Nanobody design against ribosomal protein YlxQ

The target was ribosomal protein YlxQ from an unclassified Candidatus Cloacimonadota bacterium.

Target sequence: MGSEEKYSHIINLMQFARKAGKMVSGTDACLRDLRNNNLKLIIIAEDTSLKTVKRITDARNILESAVPIIRWGTQKELSSALGLPISGIFGIKDGQFAAKVLEYYSN

Starting nanobody, numbered sequentially along the chain: QVQLAESGGGLVQPGGSLRLSCSASGGTSGINGMGWYRQAPGKQRELVASILLVEPTLTNYADSVKGRFTISRDNVEKRVYLEMNNLKPEDTAVYYCNAWSSKKDYWGQGTQVTVSS

Predicted structure:
Amino acid sequence: MGSEEKYSHIINLMQFARKAGKMVSGTDACLRDLRNNNLKLIIIAEDTSLKTVKRITDARNILESAVPIIRWGTQKELSSALGLPISGIFGIKDGQFAAKVLEYYSN
Amino acid sequence: QVQLAESGGGLVQPGGSLRLSCSASGGTSGINGMGWYRQAPGKQRELVASILLVEPTLTNYADSVKGRFTISRDNVEKRVYLEMNNLKPEDTAVYYCNAWSSKKDYWGQGTQVTVSS
């Protein structure tokens, strides 16, 4: 699968997840839902600051959470495609959506 | 502009079935997905089912309708269906077709579904 096709599939899934109410965006929202065991996948844009990435990874380690984290896309690309304020951290709240994103991410 | 037309609503007894249809017309090439929402009197509109019409195709259902409702699409026409089985009085609502692109949501005028003995 070419990189442009992979990008399109993952973006379509993220947009669908948002439309279905199965996605959160932003560091604080993702931390809250991580603590509440509401996340099935965390997507961190590749240009997200190391300080922000550390907040997420530290919280996951402290909570001993198995929620997968992937590094994918840029803040501008993802936020714009989703029609959201700029953010570097996104959470998927549903296992079906998460599994599909991971499938295309790992291809 | 995209126009959405719903049909198939009506009155049915508990345990009955209905099939809703929604046809999209106009500039539909940018539509990424379609779905059904419902609104009962005095309640907020809620998602019932939705389907992603671009790759990778996927369906989604509210927990309250899983196993009873099925969303599907026509292979040839820009149309989606909601097959509603084992209907309950709490399914009574106006059902709205929704379609979306990357930029805009479109809504139908709604079709009444009433489940009553």

Every structure and outcome below was computed by a prediction model, and none was measured in an experiment.

Variant 1. The first mutation, L58M, changed a CDR2 leucine that lay against target F16, Q96 and F97. Predicted affinity increased, and this variant replaced the starting design as the incumbent. M58 kept the same partners, while binder Y37 gained a hydrogen bond to target K19. The longer, more flexible methionine may have settled more comfortably against the two phenylalanines.

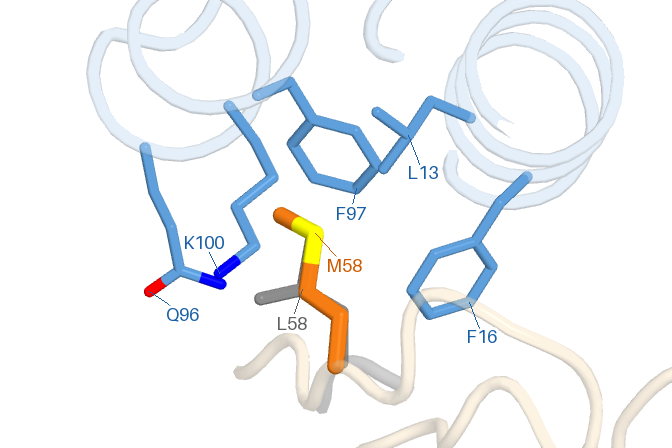
L58M near target L13, F16, Q96, F97 and K100, with the old side chain in gray, the new one in orange and target residues in blue. These views use one predicted model apiece and draw its polar contacts as dashes; the discussion ignores those that don't recur across predictions.

Variant 2. In CDR3, W100D replaced a tryptophan that rested on target F16 and K19. The mutation was computed to be unfavorable and was dropped. D100 touched only K19, and binder Y37 and N98 both lost their hydrogen bonds to that lysine. Although its charge complemented K19, aspartate made no salt bridge, and it probably offered too little surface to replace a broad aromatic ring.

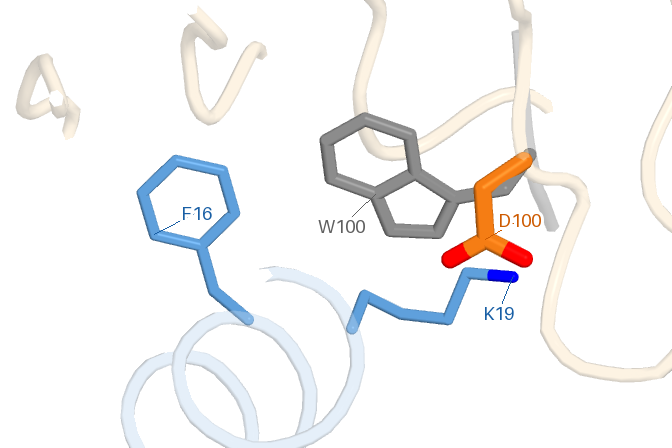
W100D with target F16 and K19.

Variant 3. N32Y altered a CDR1 asparagine that only grazed target Q15. Predicted affinity decreased, so the incumbent stood. The tyrosine did make fuller contact with Q15, and the contacts gave no clear reason for the decline. More contact with this polar residue was not enough to improve the design.

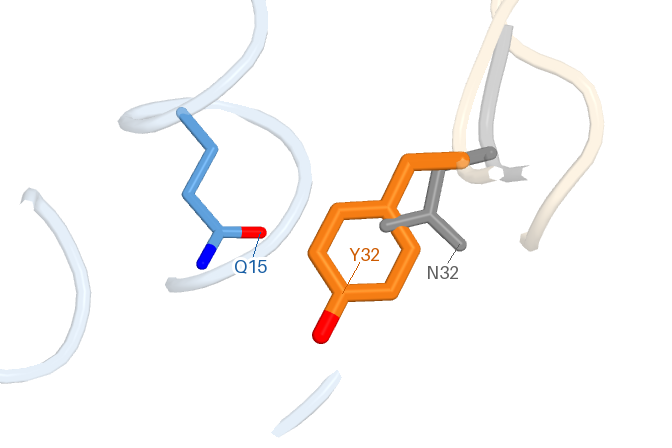
N32Y beside target Q15.

Variant 4. I51K put a charged side chain in place of a CDR2 isoleucine that had minimal contact with target F16. It was expected to reduce affinity and was not kept. K51 remained just as marginal to the interface. This position usually points into a nanobody's own core, so lysine may have disturbed the support beneath CDR2.

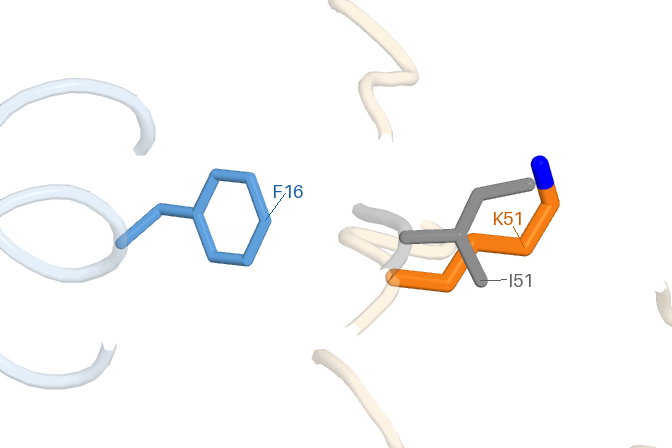
I51K near target F16.

Variant 5. I51F exchanged the same isoleucine, at the fringe of target F16, for an aromatic residue. Predicted affinity fell sharply. F51 still hardly reached F16, but the surrounding contacts shifted. Binder V54 left target N12, and binder E55 lost both target H9 and its backbone hydrogen bond to N12. New contacts joined binder L52 to target L13 and binder E55 to target K100, and binder N32 formed a hydrogen bond to target Q15. Together with the lysine result, this suggested that isoleucine helped to set the shape of the loop.

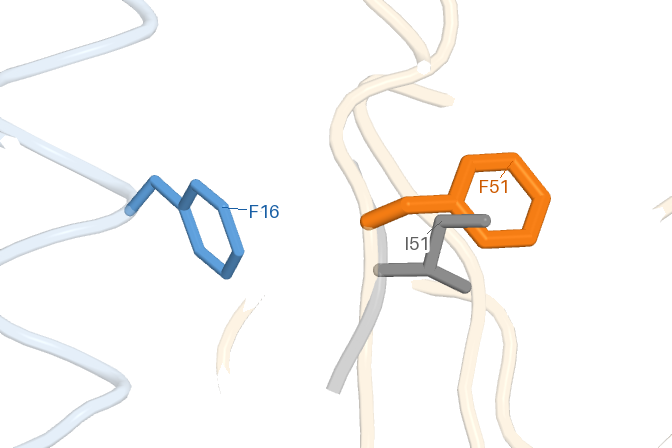
I51F near target F16.

Variant 6. D105L removed the CDR3 aspartate that formed a salt bridge with target K19. This was computed to be strongly unfavorable. The model could not place the nanobody on the target with confidence, so no new contacts could be assigned. Leucine is close to aspartate in size but uncharged, which pointed to the lost charge pair as the likely cause.

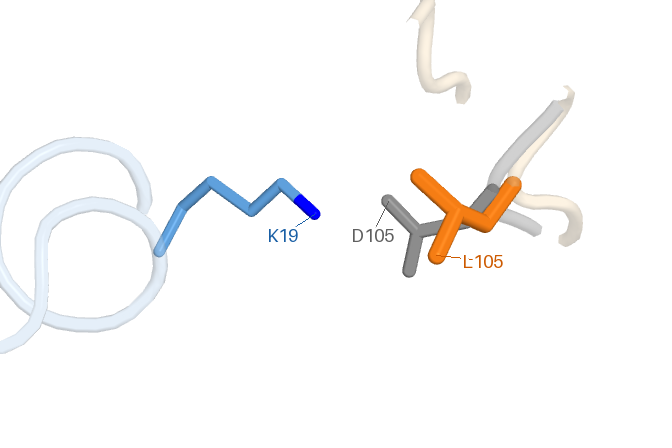
D105L with target K19, the variant superimposed on the earlier design's pose.

Variant 7. Also in CDR3, N98R replaced an asparagine that was hydrogen-bonded to target K19 in the starting design. Predicted affinity decreased greatly, and again no reliable binding arrangement emerged. A long, positively charged arginine beside the lysine could have caused both crowding and repulsion.

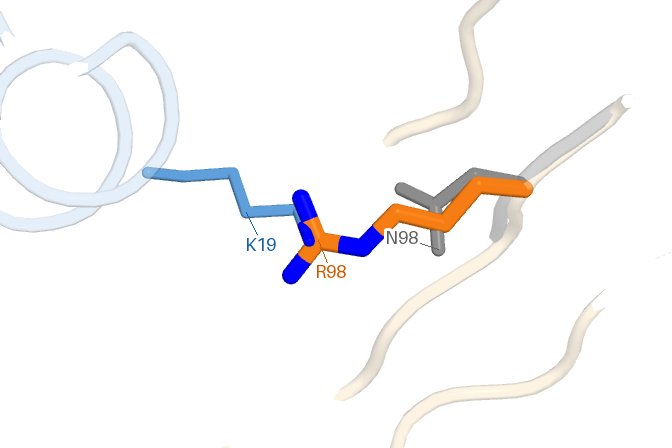
N98R with target K19, the variant overlaid on the earlier design's pose.

Variant 8. L52R changed the CDR2 leucine that sat against target N12 and F16. A large loss of affinity was predicted, and the nanobody's position became uncertain. Leucine had supplied a compact, nonpolar surface against the target helix, where arginine was probably too long and its charge hard to accommodate.

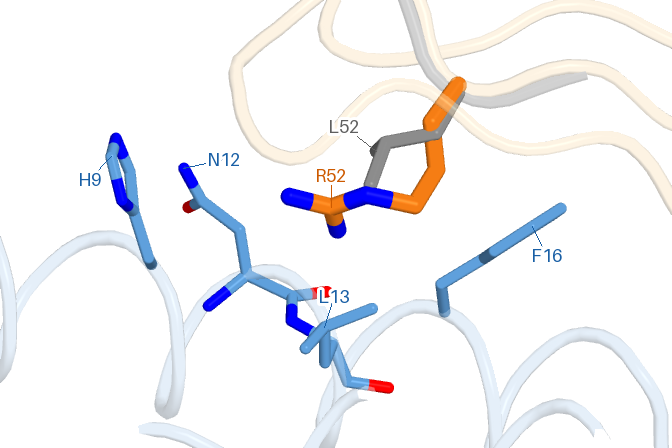
L52R with target H9, N12, L13 and F16, the variant superimposed on the earlier design's pose.

Variant 9. S50K lengthened a small CDR2 side chain that touched target F16. The mutation was expected to reduce affinity severely. The nanobody adopted a different pose, in which K50 hydrogen-bonded to the backbone of target S106 and to target N107 at the C terminus. The likely explanation was that the original interface had no room for lysine beside F16, and the alternative pose was a poor substitute.

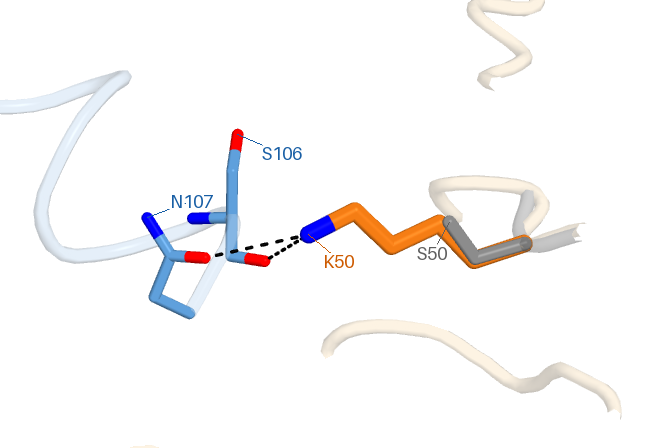
S50K with target S106 and N107, the old binder overlaid on the new pose.

Variant 10. W100Y substituted a different aromatic residue for the CDR3 tryptophan on target F16 and K19. It was computed to be favorable and became the incumbent, carrying L58M with it. Y100 lay against K19 alone, and the hydrogen bonds from binder Y37 and N98 to that lysine disappeared. W100D had lost the same contacts, so those losses could not explain the opposite outcomes. Tyrosine perhaps succeeded by keeping a flat ring against the lysine side chain while taking up less room than tryptophan.

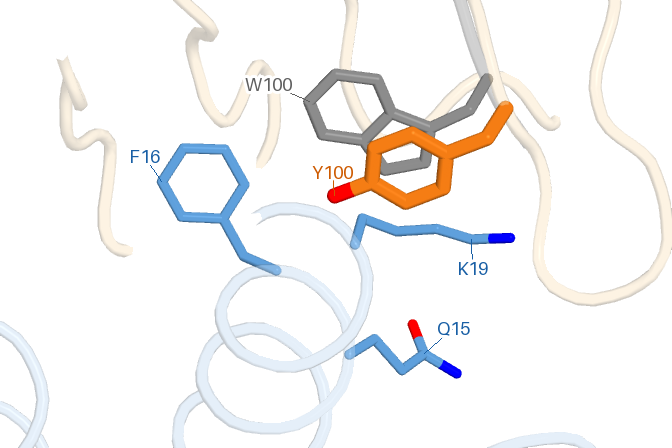
W100Y with target Q15, F16 and K19.

Variant 11. S50V placed a branched, nonpolar residue at the CDR2 serine that touched target F16. Predicted affinity went down, and the incumbent was retained. V50 contacted both F16 and target A20, and binder N60 also reached A20, but binder T59 lost its backbone hydrogen bond to target Q96. Even this modest added bulk may have nudged the neighboring strand out of position, consistent with the larger disruption caused by lysine.

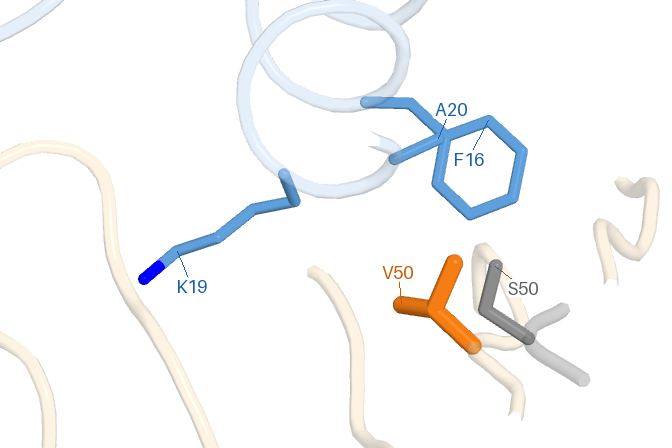
S50V with target F16, K19 and A20.

Variant 12. L52Y introduced an aromatic ring at the CDR2 leucine that contacted target N12 and F16. The computed effect was highly unfavorable, and the prediction did not settle on a trustworthy complex. Tyrosine might in principle have stacked with F16, but like arginine it seemed too large for the space leucine had filled.

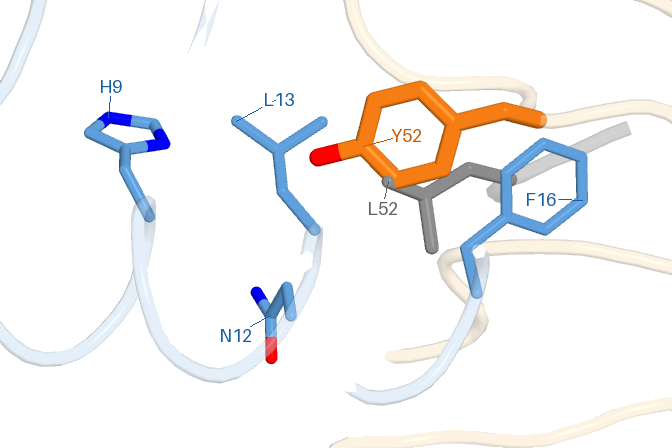
L52Y with target H9, N12, L13 and F16.

Variant 13. D105G removed the side chain of the CDR3 aspartate paired with target K19. Predicted affinity dropped steeply. G105 made no consistent contact with the target. Since both leucine and glycine fared badly here, the simplest inference was that the interface depended on the carboxylate, although glycine may also have loosened the loop.

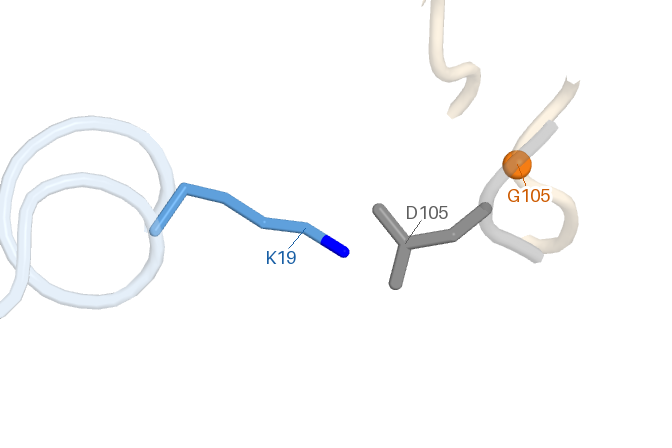
D105G near target K19.

Variant 14. E55P changed a CDR2 glutamate that leaned on target H9 and made a backbone hydrogen bond to target N12. The mutation was expected to enhance affinity, and it joined L58M and W100Y in the new incumbent. P55 preserved both interactions, and binder Y100 now reached target F16. The glutamate's charge was evidently dispensable. Proline, directly before binder P56, probably stiffened the loop in a shape suited to the target helix.

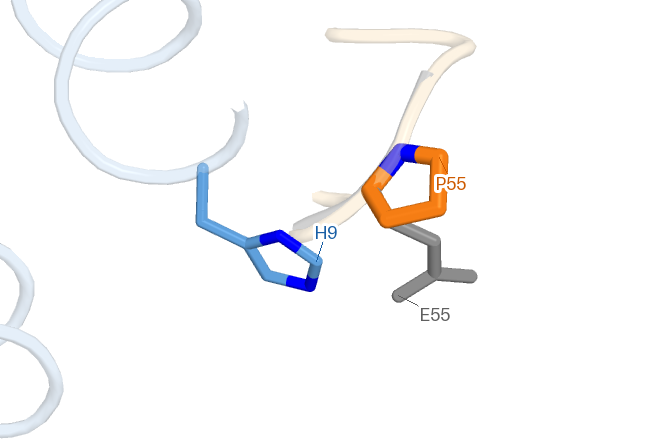
E55P beside target H9.

Variant 15. L52F replaced the CDR2 leucine on target N12 and F16 with a purely hydrophobic ring. Predicted affinity decreased markedly, with no dependable placement of the nanobody. Phenylalanine has neither arginine's charge nor tyrosine's hydroxyl, so size and shape were the most plausible problem common to all three.

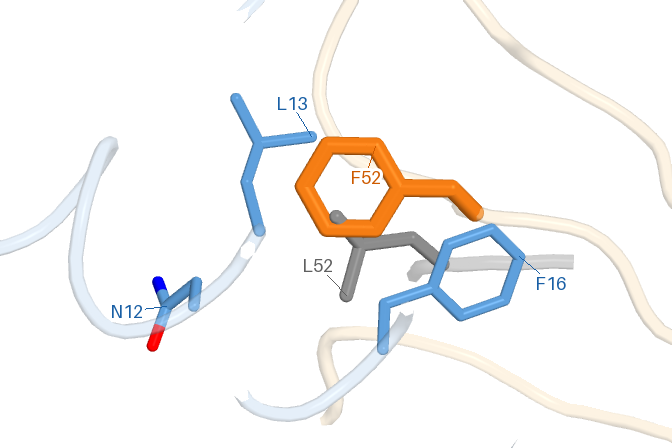
L52F with target N12, L13 and F16.

Variant 16. Y100L put an aliphatic side chain in place of the CDR3 tyrosine, which in the incumbent touched target F16 and K19. It was computed to be very unfavorable. L100 kept contact with K19 but not F16. Hydrophobicity alone therefore seemed insufficient. Tryptophan and tyrosine each outperformed a nonaromatic replacement, which suggested that this site suited a ring able to lie along the lysine and interact with its positive charge.

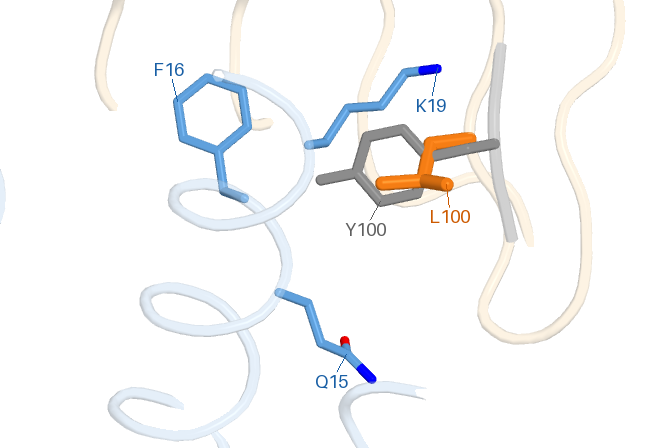
Y100L with target Q15, F16 and K19.

Variant 17. P55G replaced the CDR2 proline that touched target H9 and hydrogen-bonded through its backbone to target N12. Affinity was predicted to fall substantially. G55 only brushed H9, the hydrogen bond was gone, and binder Y100 lost target F16. Binder P56, M58 and N60 picked up contacts with target K100, L13 and A20, respectively, but these did not compensate. Glycine's flexibility and lack of a side chain probably let the loop slip, in keeping with the benefit of a rigid residue here.

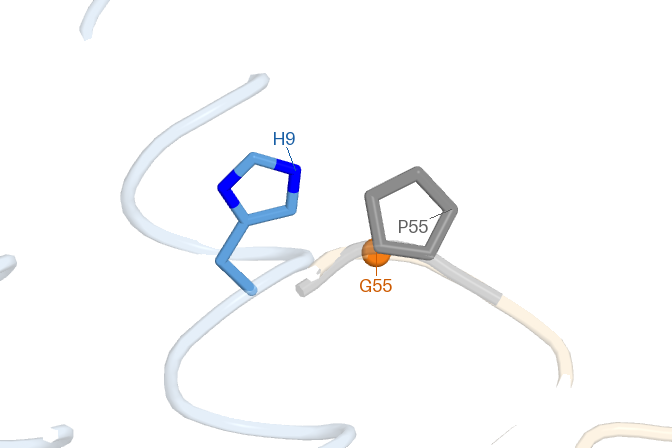
P55G beside target H9.

Variant 18. M58I exchanged the CDR2 methionine on target F16, Q96 and F97 for a beta-branched residue. This was expected to reduce affinity, and methionine stayed. I58 kept all of those partners and added target L13, so lost contacts were not the explanation. Methionine had now outperformed both leucine and isoleucine, possibly because an unbranched chain adapted better to this patch.

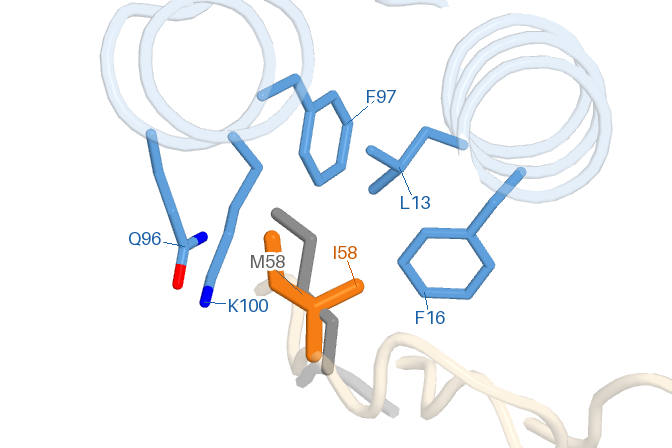
M58I with target L13, F16, Q96, F97 and K100.

Variant 19. P56Y changed the CDR2 proline that nestled against target H9, L13 and Y104. Predicted affinity decreased by a wide margin, leaving the incumbent in place. Y56 kept Y104 and reached target K100 but lost H9 and L13. Binder P55 gained contact with Y104 while losing its backbone hydrogen bond to target N12, and binder L52 and V54 also parted from N12. The large ring apparently did not fit where proline had, and displaced the loop from that part of the helix.

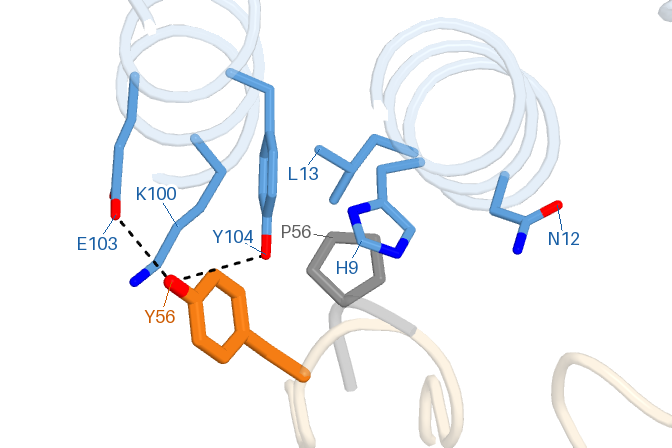
P56Y with target H9, N12, L13, K100, E103 and Y104.

The best design overall was variant 14, which combined E55P, L58M and W100Y. Its predicted affinity was far higher than that of the starting nanobody, and its interface was modelled with confidence.

Final nanobody sequence: QVQLAESGGGLVQPGGSLRLSCSASGGTSGINGMGWYRQAPGKQRELVASILLVPPTMTNYADSVKGRFTISRDNVEKRVYLEMNNLKPEDTAVYYCNAYSSKKDYWGQGTQVTVSS

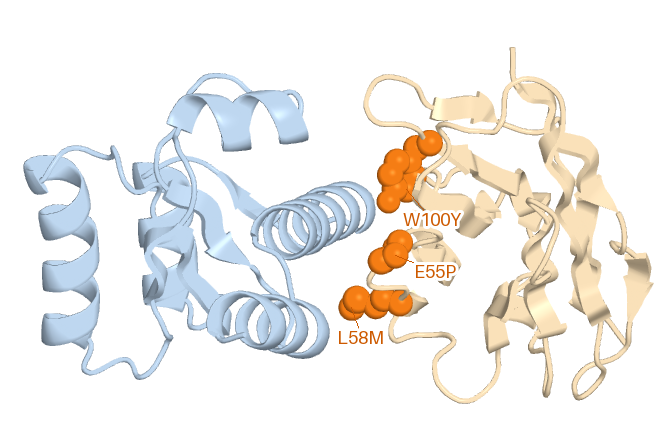
The final complex, with the target in pale blue, the binder in pale orange and the side chains that differ from the start as orange spheres.

The predictions favored a binder that covered target F16 and its helical neighbors with closely fitting side chains, mostly from CDR2. On the binder, that meant a small serine at 50, leucine at 52 and a flexible methionine at 58, with isoleucine at 51 probably supporting the loop. Prolines at binder positions 55 and 56 suited the surface formed by target H9, N12, L13 and Y104. The best design also kept backbone hydrogen bonds from binder P55 to target N12 and from binder T59 to target Q96. Binder L47, V54 and N60 completed the contact surface but were never mutated.

At target K19, the predictions favored aspartate at binder position 105 for the salt bridge and an aromatic residue at 100, with tyrosine the best of those tried. The hydrogen bonds from binder Y37 and N98 appeared dispensable, although arginine at 98 was poorly tolerated.

The predictions argued against extra bulk at binder positions 50, 51, 52 and 56, glycine at 55, positive charge near target F16 or K19, and loss of the acid at 105. Added contacts were no guarantee of higher predicted affinity, as N32Y, S50V and M58I showed. The predictions instead favored changes that appeared to refine fit or stiffen the loop while preserving the existing pose.